Engineer: The target is a putative adenylate kinase: MIIALTGTPGTGKTTVASFLKRRGYRVVELNSLAKEKGFVEGYDVERDCSIIDLEKLETYLKEKLFAADAQLLLDGHLSHFIKFVDIVVVLRCHPRDLEKRLREKGWNERKIQENVEAETFDVILCEAVEIHGEESLFEIDTTDRTPEEVAEIIEDVVCGRYNKEEHHIGSVDWSEEILRGDGDGVGHST

The starting minibinder is: MSERLEALLEIYDLIKTMKGSEIEDVLEEMAREAEEEGDEELVRIVEAGKLYSKSEMSRRRRYLR

Predicted starting complex, target first:
Amino acid sequence: MIIALTGTPGTGKTTVASFLKRRGYRVVELNSLAKEKGFVEGYDVERDCSIIDLEKLETYLKEKLFAADAQLLLDGHLSHFIKFVDIVVVLRCHPRDLEKRLREKGWNERKIQENVEAETFDVILCEAVEIHGEESLFEIDTTDRTPEEVAEIIEDVVCGRYNKEEHHIGSVDWSEEILRGDGDGVGHST
Amino acid sequence: MSERLEALLEIYDLIKTMKGSEIEDVLEEMAREAEEEGDEELVRIVEAGKLYSKSEMSRRRRYLR
């Protein structure tokens, strides 16, 4: 089984992936792989971000990692663009907590603001539904959960130990925070 | 698919396919129409989309972090 573990940067994907690795999952960190193999088509100086060649990355993954007998986890905020995965798990984080986490990482204000806005609008969810449809997609709110608890939920999903309404997409909605909270970092440099 | 998710996907597609100057006017009109109809959920979705549409990230979804 091939799992895409995705979510806005700062939702805790890598920490959750490390717990799953200890439980026997084979983890491929897509950002590191893309940089190592040179699947980069450009660089955005303002955002201090590489621009990935998704076609080269997907071709490489399909050629090297297809038909694995082990549980394969693709860790990265672009992993849902890989069309041949069996399920997509979208990690979510409350925009105020996300802003705090990214600021603690030392990210610049523009990069923080853009990612907080993307999380608030459910951008990664929209991208994943466009590619995979609804049936293979799951959402997990990480705001008040430990990475270990999140990893346990992912294992339940992988093993089919869930009912249809647990972790179904569309249950996480941050848009109320836009109308309620003026200080969630949107539109401000501080 | 829920009505909330359908609205999200519609607005997402507009942001992805329309030019920046055009999308701002369309989303502003959508927000005003939703407000006039008392559809608070749609107002919230459109307002979140307006904020996201101003971001250059809507055009550069392939960034590594």

Analyst: All structures and effects of changes discussed here are computed predictions, not measurements.

Engineer: Would p.Leu8Lys, p.Glu56Ser and p.Arg65Gln in the binder likely compromise its hold on the target?

Analyst: Unlikely; the predicted hold tightens, making this design the baseline. In the first helix, Lys8 keeps leucine's packing on target Phe121 and Asp122 and adds salt bridges to Asp122 and Asp173, plausibly helping. Loop residue 56 leaves target Arg47. Terminal Gln65 still meets target Pro9 and Trp107, but trades His77 and Asn115 for Lys111.

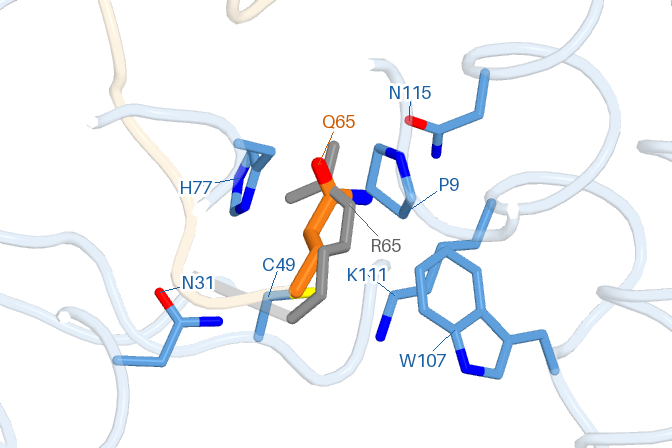
Binder change p.Arg65Gln, old side chain gray and new orange, with target residues including Pro9, Trp107 and Lys111 in blue. These views use one predicted model apiece and draw its polar contacts as dashes; a bond that most other predictions lack is treated as absent in the text.

Engineer: Does a design with p.Ile15Glu, p.Ala48Thr and p.Arg61Trp gain or lose affinity?

Analyst: It loses much predicted affinity, so the baseline stays. Trp61 gives up arginine's salt bridge to target Asp44 and contact with Ile51, resting on Arg47 instead. In the third helix, Thr48 still meets target Phe121, while position 15 has no lasting contact either way. The binder also shifts, obscuring the cause.

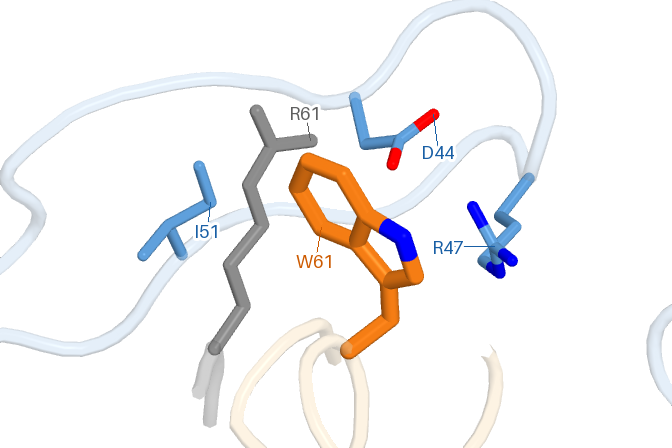
Change p.Arg61Trp with target Asp44, Arg47 and Ile51.

Engineer: After p.Leu5Asp, p.Ala48Glu and p.Tyr63His, does the binder attach better?

Analyst: No, far less well in the prediction, which finds no reliable placement. Positions 5 and 48 put acids where hydrophobic residues met target Leu125, Ile169 and Phe121. The tail also loses Tyr63, which hydrogen-bonded to target Asp44 and lay against Arg47, Cys49 and Ile51. Any of these could be responsible.

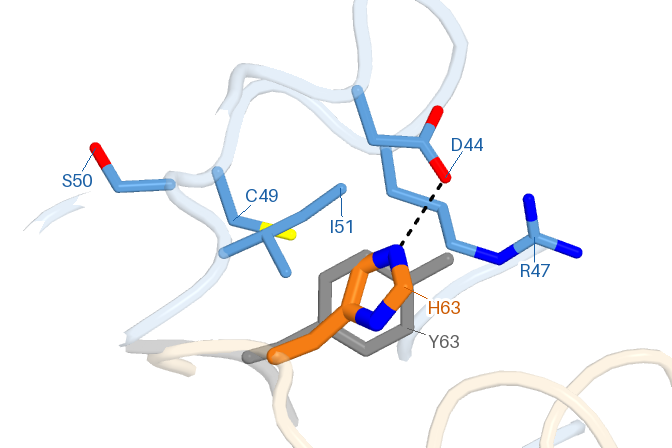
Change p.Tyr63His with target Asp44, Arg47, Cys49 and Ile51.

Engineer: Do p.Asp13Arg and p.Arg44Ala disrupt association?

Analyst: No, predicted association is promoted, and both join the baseline. Binder Asp13 sat near the like-charged target Glu130; arginine turns that likely repulsion into a salt bridge, replacing one from binder Lys16. Ala44 keeps contact with target Ser175 and Leu179, though not Glu176.

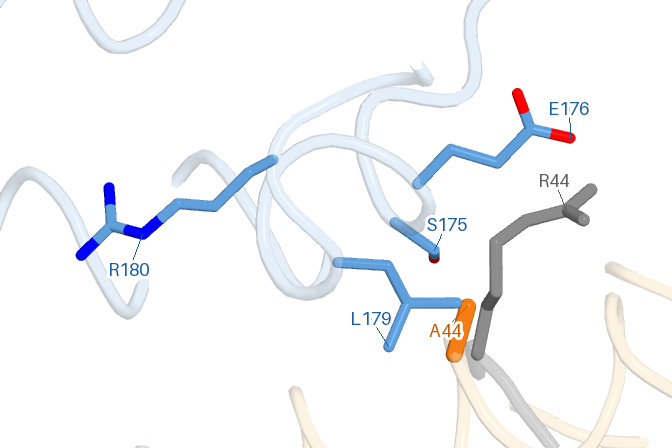
Change p.Arg44Ala with target Ser175, Glu176 and Leu179.

Engineer: Would p.Gly49Trp and p.Ser56Glu compromise the hold?

Analyst: Yes, the predicted hold is much weaker. Trp49 presses on target Phe121, which glycine only grazed, while binder Lys8 and Ile11 lose that ring, suggesting crowding. Serine 56 had been hydrogen-bonding to target Arg47; glutamate forms salt bridges with Arg47 and Arg110 but also approaches the acidic Glu46 and Glu114.

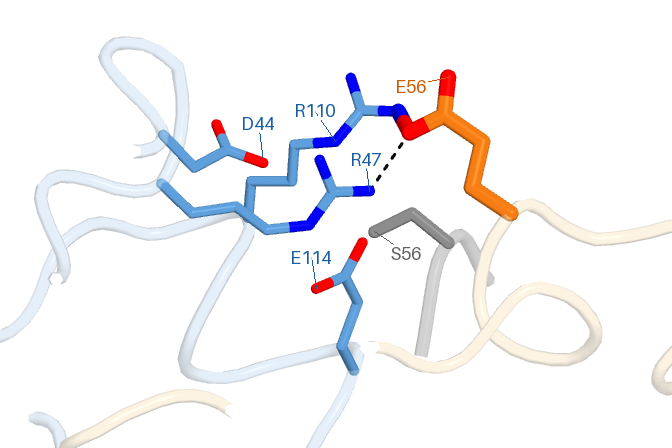
Change p.Ser56Glu with target Arg47, Arg110 and Glu114.

Engineer: What happens to affinity with p.Leu5Phe, p.Glu47Leu and p.Met57Leu?

Analyst: Predicted affinity rises, and all three carry forward. Leu5 met target Leu125 and Ile169; phenylalanine spreads across Asp122, Leu125, Cys126, Val129 and Gly170. Leu47 settles against target Ile178, and Leu57 against Glu114 and Asn115, where their predecessors made only glancing contact. Fuller nonpolar packing probably explains the gain.

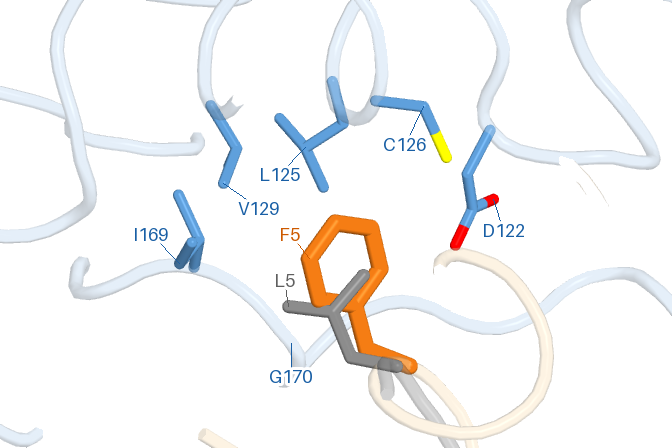
Change p.Leu5Phe with target Asp122, Leu125, Cys126, Val129 and Gly170.

Engineer: Does the binder attach better after p.Tyr12Arg, p.Leu51Lys and p.Arg62Trp?

Analyst: No, modelled attachment is far poorer. Arg12 gains a salt bridge to target Glu127 but loses tyrosine's contacts with Phe121 and Glu130. Lys51 keeps target Glu117 but leaves Ile178. Trp62 preserves the backbone bond to target Ile52 and adds Phe81, which apparently cannot offset the lost packing.

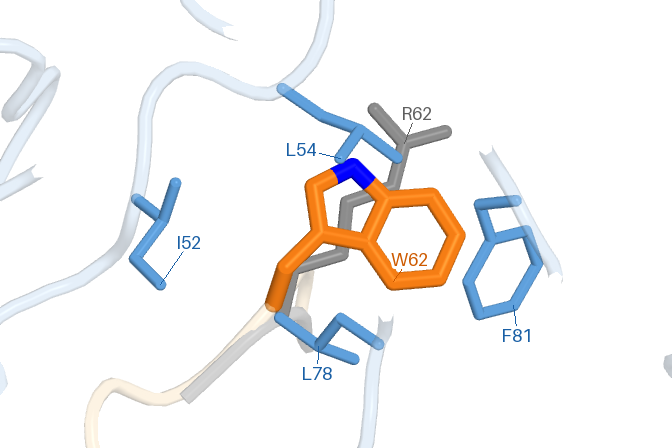
Change p.Arg62Trp with target Ile52, Leu54, Leu78 and Phe81.

Engineer: Do p.Lys8Arg, p.Leu57Gln and p.Arg62Tyr disrupt association?

Analyst: Yes, predicted association weakens. Arg8 keeps both salt bridges, and Tyr62, like tryptophan, reaches target Phe81. Gln57 exchanges packing on target Glu114 and Asn115 for a hydrogen bond to Asn115, possibly a poor trade, though it isn't tested alone.

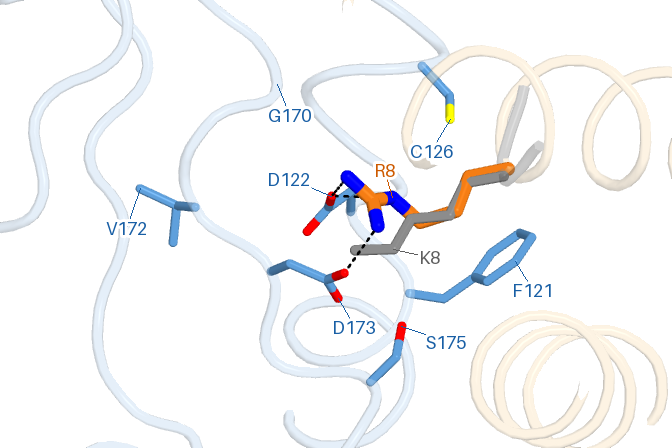
Change p.Lys8Arg with target Phe121, Asp122 and Asp173.

Engineer: Would p.Lys8Val, p.Leu9Pro and p.Tyr63Arg loosen the hold?

Analyst: Yes, severely in the prediction, with no dependable bound arrangement. Valine cannot form Lys8's salt bridges. Proline may distort the first helix where Leu9 met target Cys126 and Glu130. Arg63 removes the aromatic ring and puts positive charge at a position that lay against target Arg47.

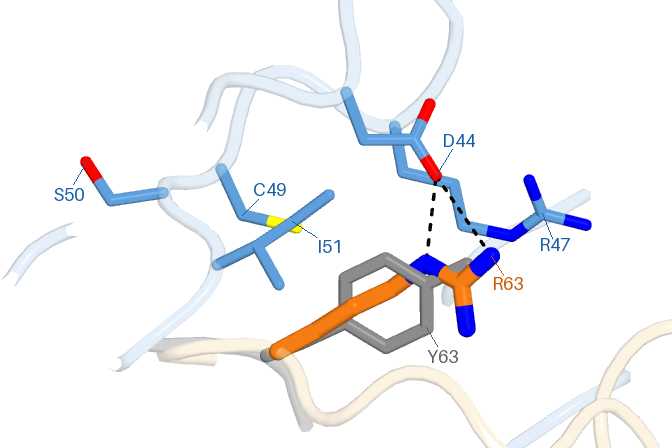
Change p.Tyr63Arg with target Asp44, Arg47 and Ile51.

Engineer: Is affinity gained or lost with p.Arg4Lys and p.Leu47Glu?

Analyst: Neither; predicted affinity is roughly conserved, and the baseline stays. Lys4 maintains arginine's salt bridge to target Asp173. Glu47 largely lets go of target Ile178, suggesting that leucine here contributed little to the earlier gain.

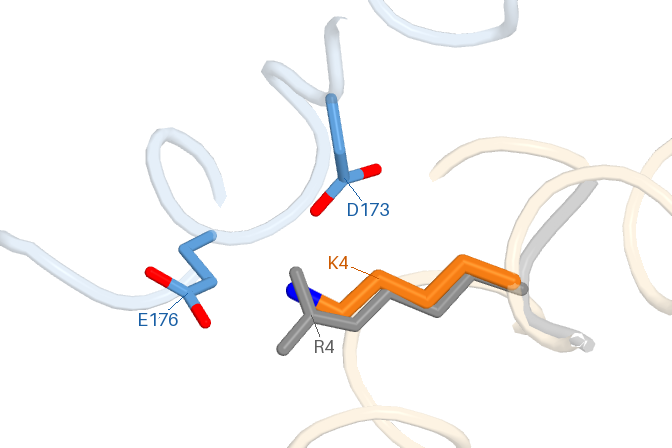
Change p.Arg4Lys with target Asp173 and Glu176.

Engineer: Is attachment better after p.Phe5Gln, p.Ala48Gly and p.Arg59Leu?

Analyst: No, it is predicted to be much worse. Gln5 hydrogen-bonds to target Glu139 and the Gly170 and Val172 backbone, but abandons Asp122, Cys126 and Val129. Gly48 nearly loses target Phe121 and may loosen its own helix. Leu59 removes a like-charge encounter with target Arg110, yet the lost packing seems to matter more.

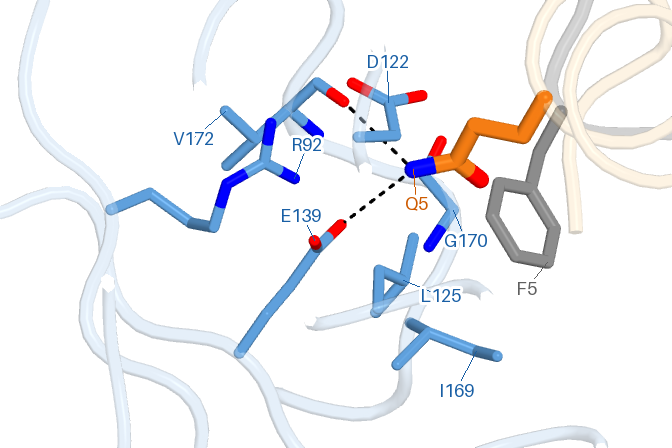
Change p.Phe5Gln with target Leu125, Glu139, Gly170 and Val172.

Engineer: Do p.Leu47Phe and p.Leu64Phe disrupt association?

Analyst: Yes, predicted association declines. Phe47 merely brushes target Ile178, where leucine packed. Phe64 retains leucine's contacts and adds target Ala34, but neighboring binder Gln65 loses the hydrogen bonds it had by then formed with target Arg47 and Asn115. The larger ring may unsettle the tail.

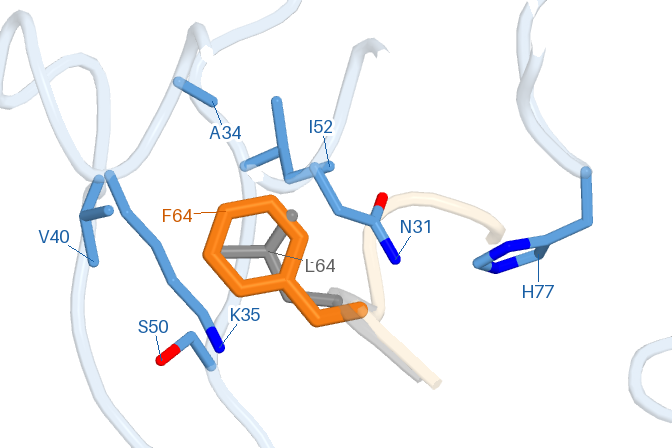
Change p.Leu64Phe with target Asn31, Ala34, Lys35, Ser50 and Ile52.

Engineer: Would p.Ser2Thr, p.Glu10Ala and p.Arg60Asp compromise the hold?

Analyst: Unlikely; the modelled hold tightens, and this becomes the baseline. Thr2 keeps serine's hydrogen bond to the target's Gly170 backbone, packs there too, and adds a backbone bond to Ile169. Binder Met1 also engages target Glu134 and Ile169. Positions 10 and 60 have no persistent contacts before or after, so a better-anchored N-terminus is plausible, though indirect effects remain possible.

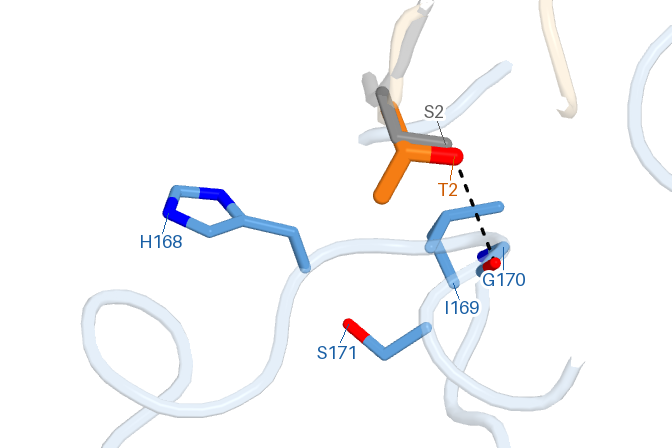
Change p.Ser2Thr with target Ile169 and Gly170.

Engineer: How does affinity fare with p.Leu9Gln, p.Glu37Ala and p.Ser56Ala?

Analyst: Predicted affinity falls steeply. Gln9 adds hydrogen bonds to target Cys126 and Glu130, where leucine packed, but the binder's N-terminus loses Glu134 and Ile169. Ala56 lacks the hydroxyl that had come to bond with target Arg110 and Glu114. Position 37, in the second helix, stays clear of the target.

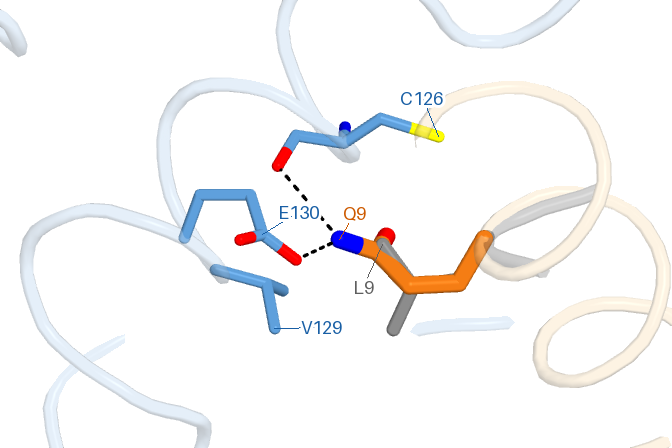
Change p.Leu9Gln with target Cys126, Val129 and Glu130.

Engineer: Do p.Arg4Val, p.Tyr12Ala and p.Arg61Ile make the binder attach better?

Analyst: No, computed attachment is far weaker. Val4 loses the salt bridge to target Asp173. Ala12 retains only target Cys126, giving up Phe121, Glu127 and Glu130. Ile61 moves from target Ile51 to Phe81, and binder Thr2 loses its hydrogen bonds. The first helix probably loses much of its grip.

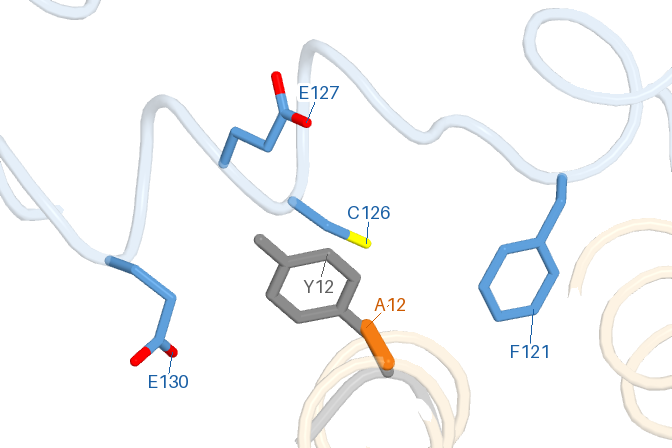
Change p.Tyr12Ala with target Phe121, Cys126, Glu127 and Glu130.

Engineer: Do p.Leu9Ala, p.Ala44Ile and p.Tyr52Phe disrupt association?

Analyst: Yes, strongly, according to the prediction. Ala9 hardly reaches target Cys126, and binder Tyr12 and Arg13 lose packing on Glu130, suggesting that leucine supports this patch. Ile44 trades target Ser175 for Ile178. Phe52 keeps target Phe121 and Val123 and adds Ala118.

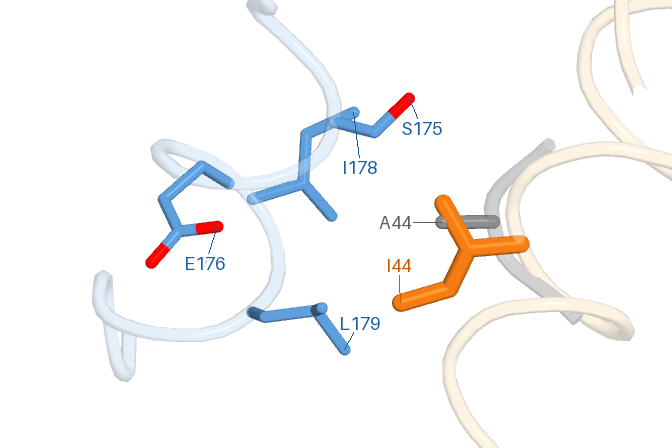
Change p.Ala44Ile with target Ser175, Ile178 and Leu179.

Engineer: Which design comes out best overall?

Analyst: The baseline completed by p.Ser2Thr, p.Glu10Ala and p.Arg60Asp. It has a confidently modelled interface and is predicted to bind far better than the start: MTERFEAKLAIYRLIKTMKGSEIEDVLEEMAREAEEEGDEELVAIVLAGKLYSKSSLSRDRRYLQ

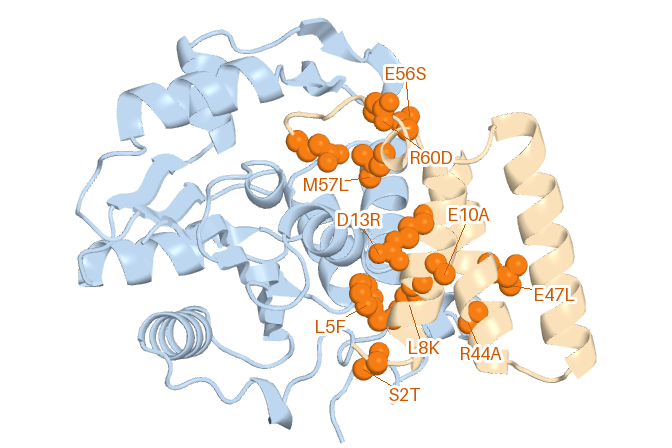
The final complex, with target pale blue, binder pale orange and side chains differing from the start as orange spheres.

Engineer: What does this target want from a binder?

Analyst: The changes come in groups, so individual preferences are inferences. The predictions favor hydrophobic coverage from target Phe121 to Val129, supplied by binder Phe5, Leu9, Tyr12 and Tyr52, with a small Ala48 against Phe121. They favor positive side chains at binder positions 4, 8 and 13, facing target Asp173, Asp122 and Glu130.

They also favor Thr2 against the target's Ile169–Gly170 loop, Ser56 and Leu57 around target Glu114, and Leu51 on target Ile178. In the binder's tail, Arg62 and Leu64 make backbone bonds to target Ile52 and Ser50, with aromatic Tyr63 between them.

They disfavor polar replacements at binder position 5, shrinking 9 or 12, proline in the first helix, bulk at 49 or 64, and replacing Ala48 or Tyr63. Extra hydrogen bonds or salt bridges generally fail to raise predicted affinity when they cost existing packing.